Designing a minibinder against a Vibrio phosphate ABC transporter substrate-binding protein

Target, the phosphate ABC transporter substrate-binding protein from Vibrio: MKYLSLCLLFMSSQACAGFYIVVNVNNAMNAISVEDVADVYLGRKKVLGSVYIDQVLDRTGEPRRRFFLTVTNMRESQVNAYWAKLKFSGRMRAPEMVEAERELLNIIANNPQAIGYMTEPPPEGAGVRVALYIDE

Starting binder: QPMTPEELEAEEARLLNAKRQFRSNTRHYRRQARRTGDQDDRDMYAFWREMYRDARARYYAVRRARRAQ

Structure prediction before any mutation:
Amino acid sequence: MKYLSLCLLFMSSQACAGFYIVVNVNNAMNAISVEDVADVYLGRKKVLGSVYIDQVLDRTGEPRRRFFLTVTNMRESQVNAYWAKLKFSGRMRAPEMVEAERELLNIIANNPQAIGYMTEPPPEGAGVRVALYIDE
Amino acid sequence: QPMTPEELEAEEARLLNAKRQFRSNTRHYRRQARRTGDQDDRDMYAFWREMYRDARARYYAVRRARRAQ
């Protein structure tokens, strides 16, 4: 009994890791999958859940490394190489990096066609909503 | 179809910046590959070396085109 309770506590704390896919509160996006998100963040799609996405927001640091590893199975060096090749060829623009969570939320709240991701749920009343939660 | 002098100047600047960045990345991953021996670092070195060679070749092509104007 005592040891089982301790195991459940550790499992519970680890099971909460993941990513909140965040869009404008007025974005009427249909249900989306992890693969849809991956395709948007790799520039393969511009339409997500029947909504055109014109601003794809990335993060920096550890959240970014974890996100791309989880969603695309790519190491950060591979993600950087992928985008450098596409940008250099003139084919596509990489997602815009935003370090500060408050800035990310402000951009999304002011653009109905923006998408981003967070490691914590967005605050109520921020003008955004969660379109998908992705387990790490 | 032919680029204007202004367009060539902008393209030269873009290629110079890319050339410098790709050279820096090539040097970085060469050092990392020698330090670690990891295949991932060797693959990144090879990738950036090819990117650098391409950017360098295009940079000098644009410089030649500008001199011809």

All structures and binding outcomes here are computed predictions, not laboratory measurements.

1. Problem: The starting binder is the first template, the design each variant must beat. Its Ala18 and Phe22, on helix 1, lie against target Phe88, while its Trp48, on helix 2, covers target Ala81 and Ala84. Assess whether A18M/F22M/W48L damages predicted binding. Solution: It does, severely, and the template stays. The variant has no reliable placement on the target. Crowding around target Phe88 or loss of the broad tryptophan ring could be responsible, but the three substitutions cannot be judged separately.

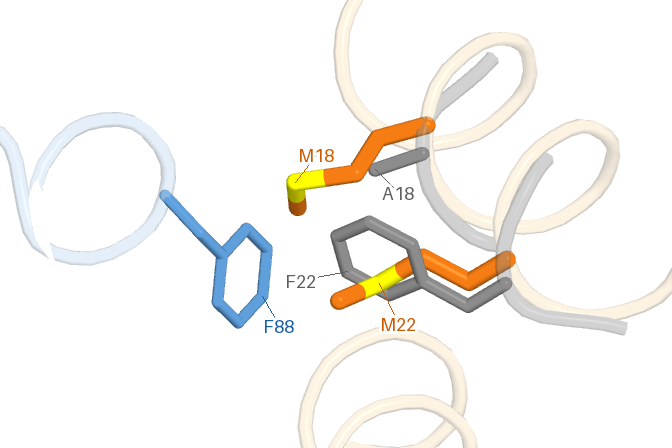
A18M and F22M near target Phe88, overlaid on the template's pose, with old side chains gray, new ones orange and target residues blue. These views use one predicted model apiece and draw its polar contacts as dashes; the description keeps to bonds found in a majority of the models.

2. Problem: Binder Met44, on helix 2, rests against target Ser77. Would M44N likely compromise the binder's hold? Solution: Yes, the predicted hold is far weaker, so Met44 is kept. No dependable bound arrangement emerges. Asparagine is shorter and more polar than methionine, and it probably cannot supply the same packing against the target helix.

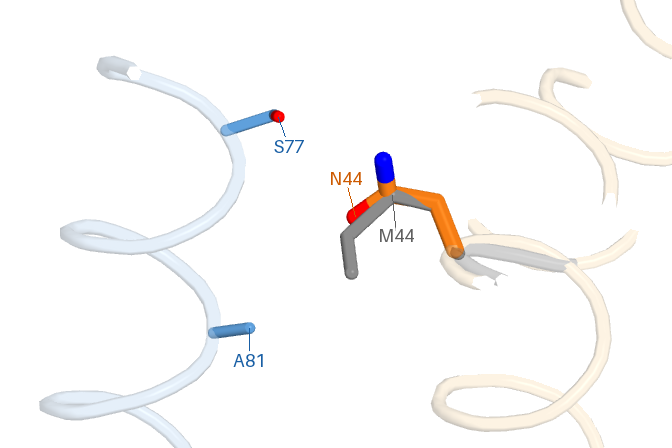
M44N near target Ser77 and Ala81, overlaid on the template's pose.

3. Problem: Binder Arg14, on helix 1, makes a hydrogen bond to the backbone of target Phe88. Is the R14F variant predicted to bind worse than the template? Solution: No, they are comparable, and the template is unchanged. The new ring lies against target Phe88, so nonpolar contact may roughly repay the lost hydrogen bond.

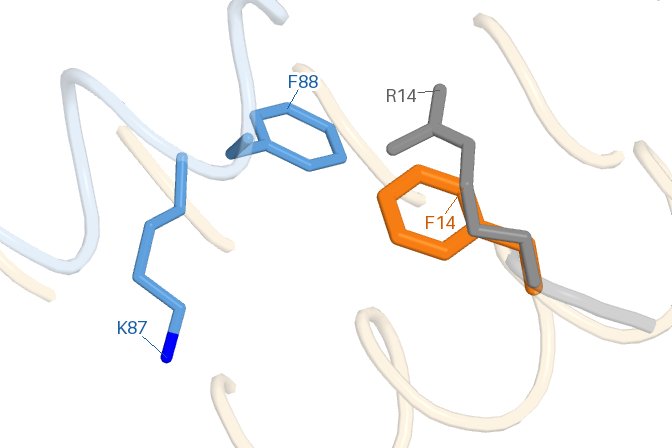
R14F with target Lys87 and Phe88.

4. Problem: Binder Arg58, on helix 2, leans against target Phe88. Is R58G predicted to improve on the template? Solution: No, it is a step backward, and Arg58 stays. Glycine makes no lasting contact with the target. The cost may come from the missing side chain, from glycine's tendency to loosen a helix, or from both.

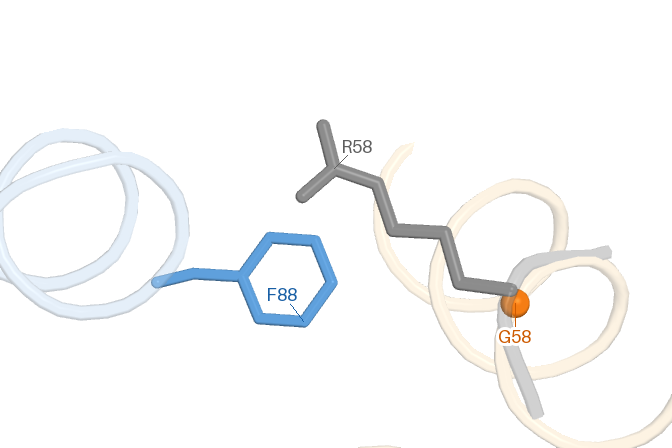
R58G with target Phe88.

5. Problem: Binder Asp43, on helix 2, has no persistent contact with the target. Is there any binding benefit from D43E? Solution: Yes, there is a predicted benefit, and this variant becomes the template. Glutamate keeps the negative charge but reaches one carbon farther, just grazing target Gln78. So faint a contact hardly explains the gain, and glutamate's greater preference for helices may contribute.

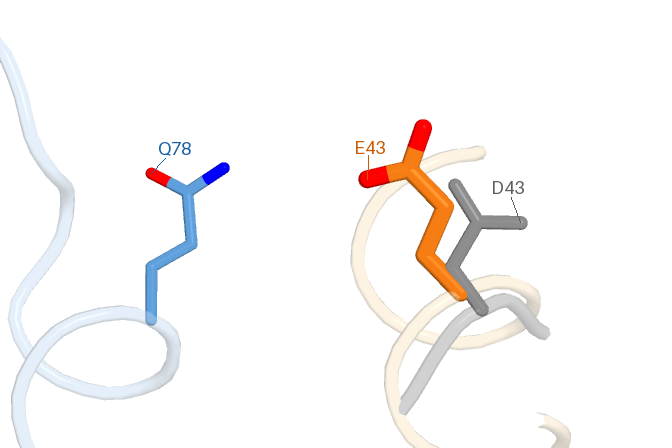
D43E with target Gln78.

6. Problem: Binder Trp48 spans target Ala81 and Ala84. Assess whether W48Y damages binding. Solution: It does not; predicted binding is about the same, and the template keeps tryptophan. Tyrosine still meets target Ala81 but no longer packs against Ala84. Alanines leave a shallow surface on a helix, and a smaller aromatic ring apparently covers enough of it.

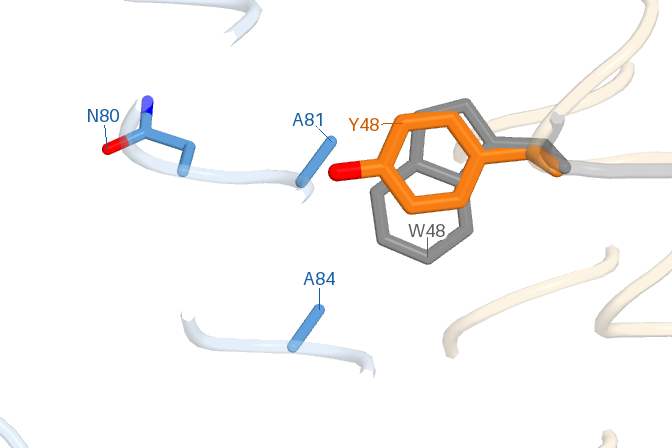
W48Y with target Asn80, Ala81 and Ala84.

7. Problem: In the binder, Phe22 touches target Phe88, Met44 touches target Ser77, and Met51, on helix 2, lies against target Lys85 and Phe88. Would F22I/M44K/M51W likely compromise the hold? Solution: Yes, the modelled hold suffers greatly, and the variant is set aside. It finds no convincing position on the target. Removing a ring at position 22, adding charge at 44 and adding bulk at 51 could each disturb the fit, and this step does not distinguish among them.

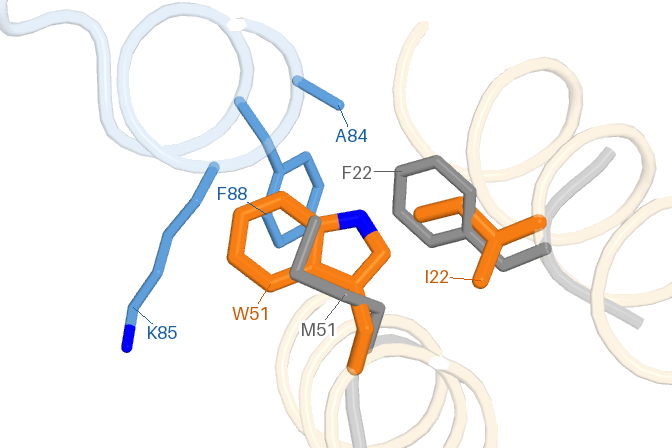
M51W and F22I near target Ala84, Lys85 and Phe88, overlaid on the template's pose.

8. Problem: Along binder helix 2, Met44 meets target Ser77, Trp48 meets target Ala81 and Ala84, and Met51 meets target Lys85 and Phe88. Is the M44I/W48Y/M51Y variant worse at binding than the template? Solution: Yes, it is predicted to be far worse, and the template stands. Its placement is too uncertain to assign contacts. Since W48Y alone is tolerated in step 6, suspicion falls on replacing the methionines, whose flexible chains may fit where a branched isoleucine or a rigid tyrosine ring cannot.

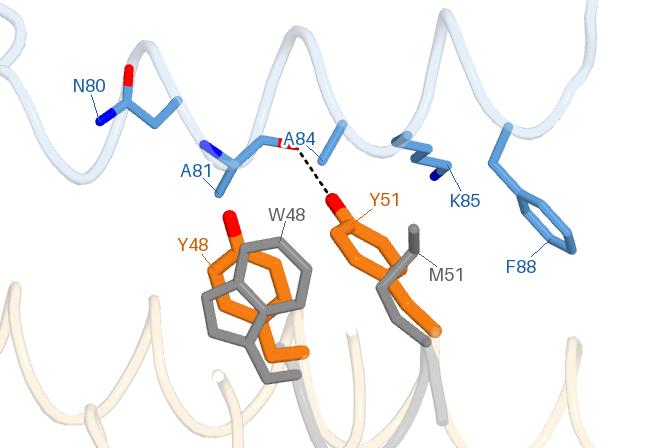
M51Y and W48Y with target Asn80, Ala81, Ala84, Lys85 and Phe88.

9. Problem: Binder Leu15, on helix 1, touches target Phe88, while binder Arg42, on helix 2, has no regular partner on the target. Is L15V/R42L predicted to be an improvement? Solution: Yes, and both substitutions enter the template. Val15 still touches target Phe88, Leu42 makes no sustained target contact, and binder Arg58 loses its packing against that same ring. These contacts do not explain the gain. A snugger fit for valine or a steadier helix with leucine is possible, but neither substitution is tested alone.

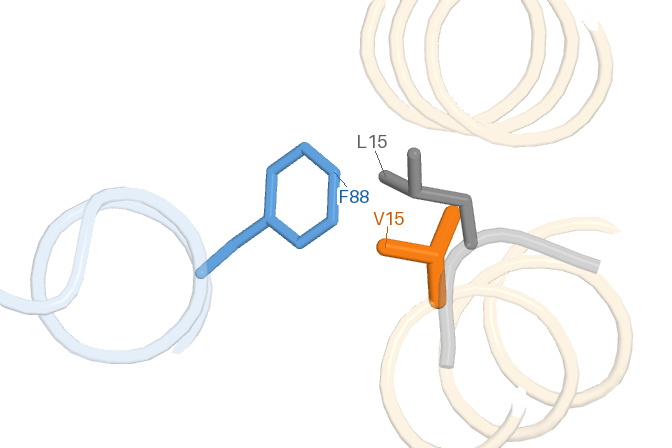
L15V with target Phe88.

10. Problem: Binder Val15 sits against target Phe88, and binder Asp54, on helix 2, makes no lasting target contact. Does V15A/D54E bring any binding benefit? Solution: None; it is a large predicted liability and is not carried forward. No trustworthy complex emerges. Trimming a side chain that touches the target seems a likelier cause than lengthening one that does not, though this step alone cannot establish that.

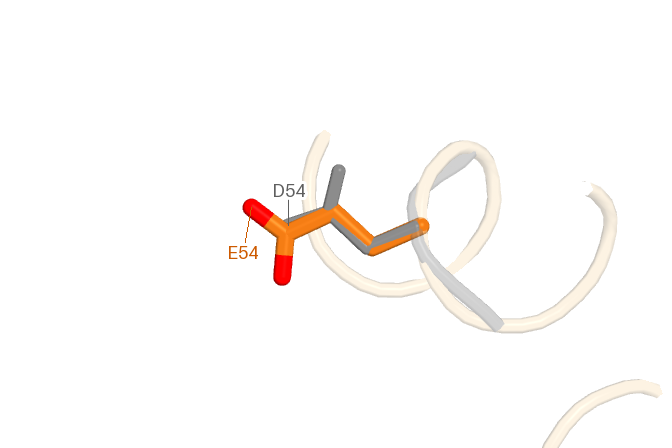
D54E overlaid on the template's pose, with no target residue near enough to be drawn.

11. Problem: Binder Val15, which contacts target Phe88, now changes by itself. Assess whether V15A damages binding. Solution: It does; predicted binding suffers badly, and Val15 stays. Again the binder has no reliable placement, so D54E is not needed to explain step 10. Leucine and valine both reach target Phe88 from this position, whereas alanine's single methyl group probably leaves a gap beside the ring.

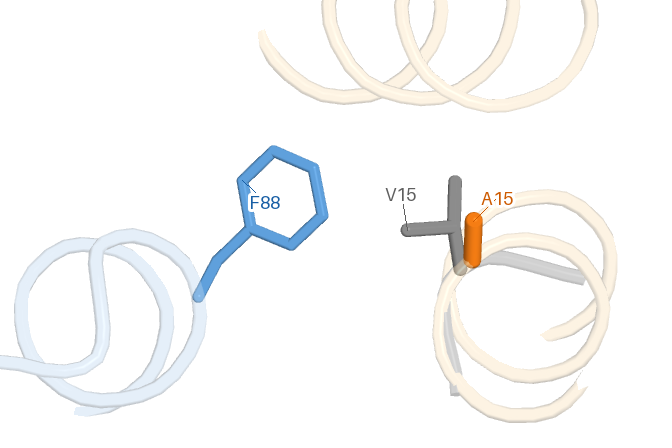
V15A near target Phe88, overlaid on the template's pose.

12. Problem: Binder Asp40, on helix 2, lies against Arg75 in a target loop and forms a salt bridge with it. Would D40Q likely compromise the hold? Solution: That is unlikely; the predicted hold stays about the same, and the template retains Asp40. Neutral glutamine gives up the salt bridge but still rests against target Arg75. The charge pair therefore seems to add little, as is common where water competes for both partners.

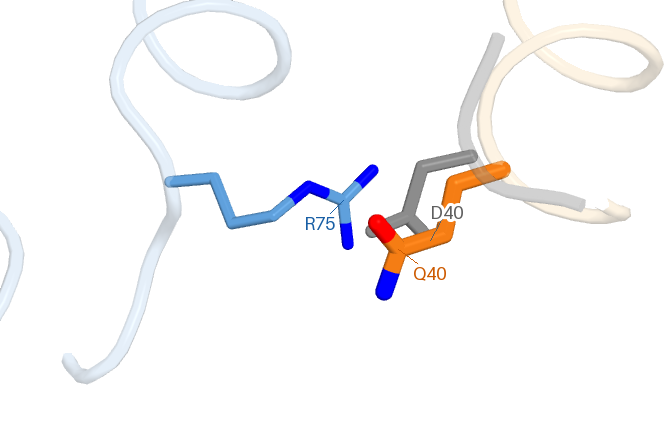
D40Q with target Arg75.

13. Problem: Binder Met51 fits against target Lys85 and Phe88. Is the M51F variant worse at binding than the template? Solution: Yes, it is computed to be far worse, so methionine remains. The variant settles into no dependable bound position. Both side chains are nonpolar, which suggests that shape matters here: methionine can bend around its neighbors, and a flat ring cannot. The same difficulty may affect tryptophan and tyrosine at this position in steps 7 and 8.

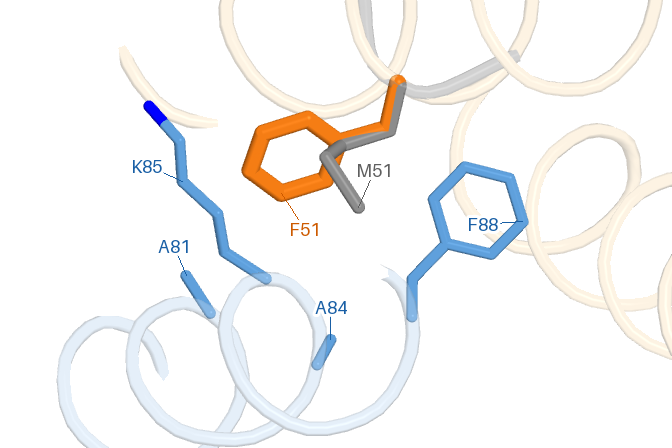
M51F near target Ala81, Ala84, Lys85 and Phe88, overlaid on the template's pose.

14. Problem: Binder Ala55, on helix 2, touches target Phe88. Is A55T predicted to improve on the template? Solution: No, it is a large step backward, and Ala55 is kept. Threonine still contacts target Phe88, and binder Arg58 regains its packing there, so the contacts alone do not account for the loss. Threonine's branched, partly polar side chain may sit poorly beside the ring, and it favors a helix less than alanine does.

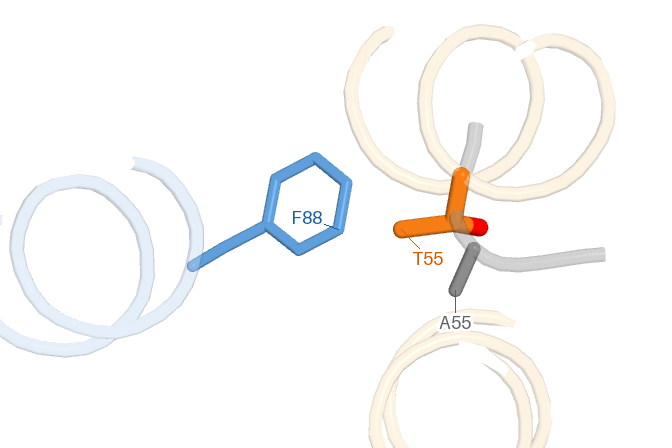
A55T with target Phe88.

15. Problem: Binder Val15 meets target Phe88, and binder Trp48 covers target Ala81 and Ala84. Is there any binding benefit from V15Y/W48N? Solution: None; the pair is a severe predicted liability, and the template is unchanged. The modelled complex is too uncertain to show new contacts. Tyrosine may be too large for position 15, and asparagine too small and polar to cover the target's alanines, but their effects are not separated.

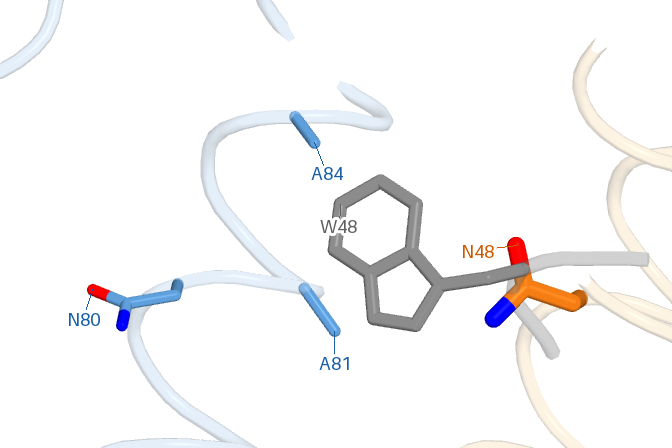
W48N with target Asn80, Ala81 and Ala84.

16. Problem: Binder Trp48 lies over target Ala81 and Ala84, and one turn along, binder Met51 touches target Lys85 and Phe88. Assess whether W48Y/M51D damages binding. Solution: It does; predicted binding falls sharply, and neither substitution is kept. No credible placement results. W48Y is harmless on an earlier template, making M51D the likelier cause. Although aspartate could in principle pair with target Lys85, it is short and charged where nonpolar packing appears to be needed.

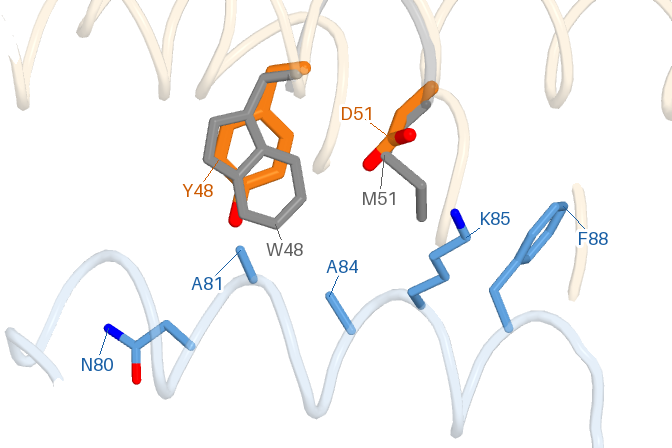
W48Y and M51D near target Asn80, Ala81, Ala84, Lys85 and Phe88, overlaid on the template's pose.

17. Problem: On binder helix 1, Arg14 donates a hydrogen bond to the backbone of target Phe88, while Pro5 and Asn25 have no consistent target contact. Would P5A/R14F/N25Q likely compromise the hold? Solution: That is unlikely; the hold is predicted to tighten, and this variant becomes the template. Phe14 lies against target Phe88 and the target loop residue Arg91, while Ala5 and Gln25 form no lasting contacts with the target. Binder Glu11 gains a salt bridge to target Arg91, and binder Arg58 now both rests on target Phe88 and hydrogen-bonds to its backbone. This broader interface plausibly explains the gain. However, R14F alone is neutral on the starting binder in step 3, so the credit belongs to the combination on this template.

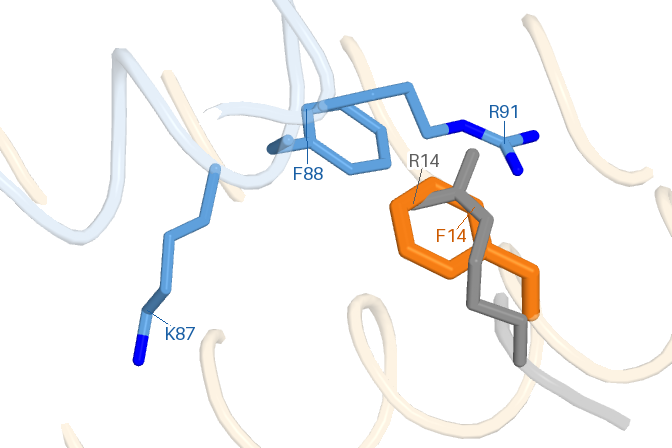
R14F with target Lys87, Phe88 and Arg91.

18. Problem: Binder Phe14 rests against target Phe88 and Arg91. Is the F14D variant worse at binding than the template? Solution: Yes, it is predicted to be far worse, and Phe14 stays. Aspartate makes no persistent target contact, despite carrying the opposite charge to target Arg91. That arginine also loses its salt bridge to binder Glu11 and is no longer close to the like charge of binder Arg58. Any relief from repulsion seems to be outweighed by the lost packing and charge pairing.

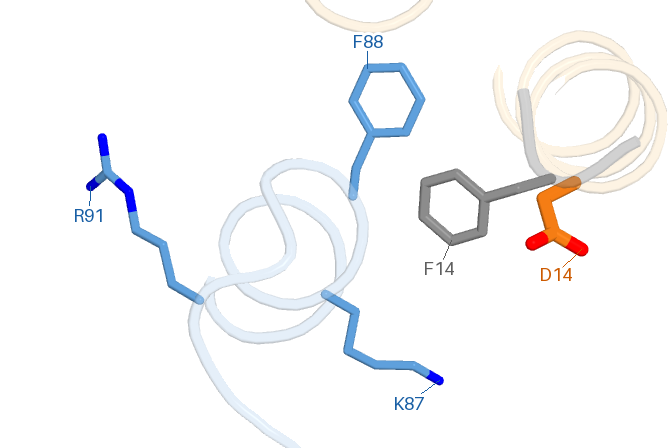
F14D with target Lys87, Phe88 and Arg91.

The best design overall is the template from step 17, which carries P5A/R14F/L15V/N25Q/R42L/D43E. It is predicted to bind far better than the starting binder, and its interface is modelled with confidence.

Final binder: QPMTAEELEAEEAFVLNAKRQFRSQTRHYRRQARRTGDQDDLEMYAFWREMYRDARARYYAVRRARRAQ

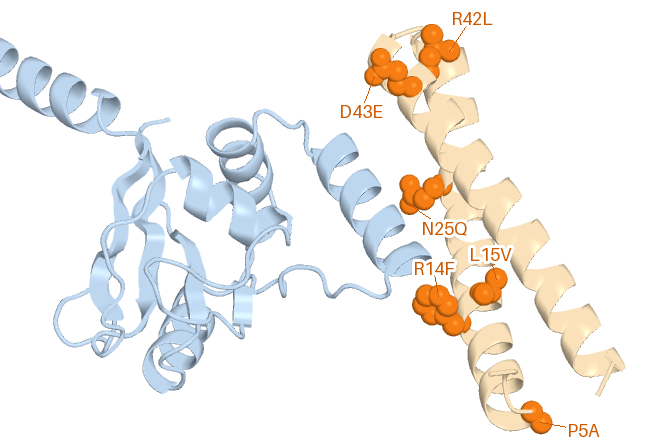
The whole final complex, with the target pale blue, the binder pale orange and side chains that differ from the start shown as orange spheres.

The predictions favor a binder that surrounds target Phe88 with closely fitted nonpolar side chains: Phe14, Val15, Ala18 and Phe22 from helix 1, and Met51 and Ala55 from helix 2. Single substitutions support a medium aliphatic side chain at binder position 15, flexible methionine at 51 and small alanine at 55. Position 14 accepts arginine or phenylalanine, with phenylalanine in the best combination, while Ala18 and Phe22 are never varied alone.

Along the target helix, the favored binder places Met44 against target Ser77, the unvaried Phe47 against target Ala81 and Lys85, and tryptophan or tyrosine at 48 over target Ala81. At the edges, binder Arg58 engages target Phe88 and binder Glu11 pairs with target Arg91, whereas the salt bridge from binder Asp40 to target Arg75 appears dispensable. Glutamate is preferred to aspartate at binder position 43.

Within the binder, the predictions disfavor short polar or acidic side chains at 14 and 44, and probably at 51, as well as alanine at 15, an aromatic ring at 51, threonine at 55 and glycine at 58.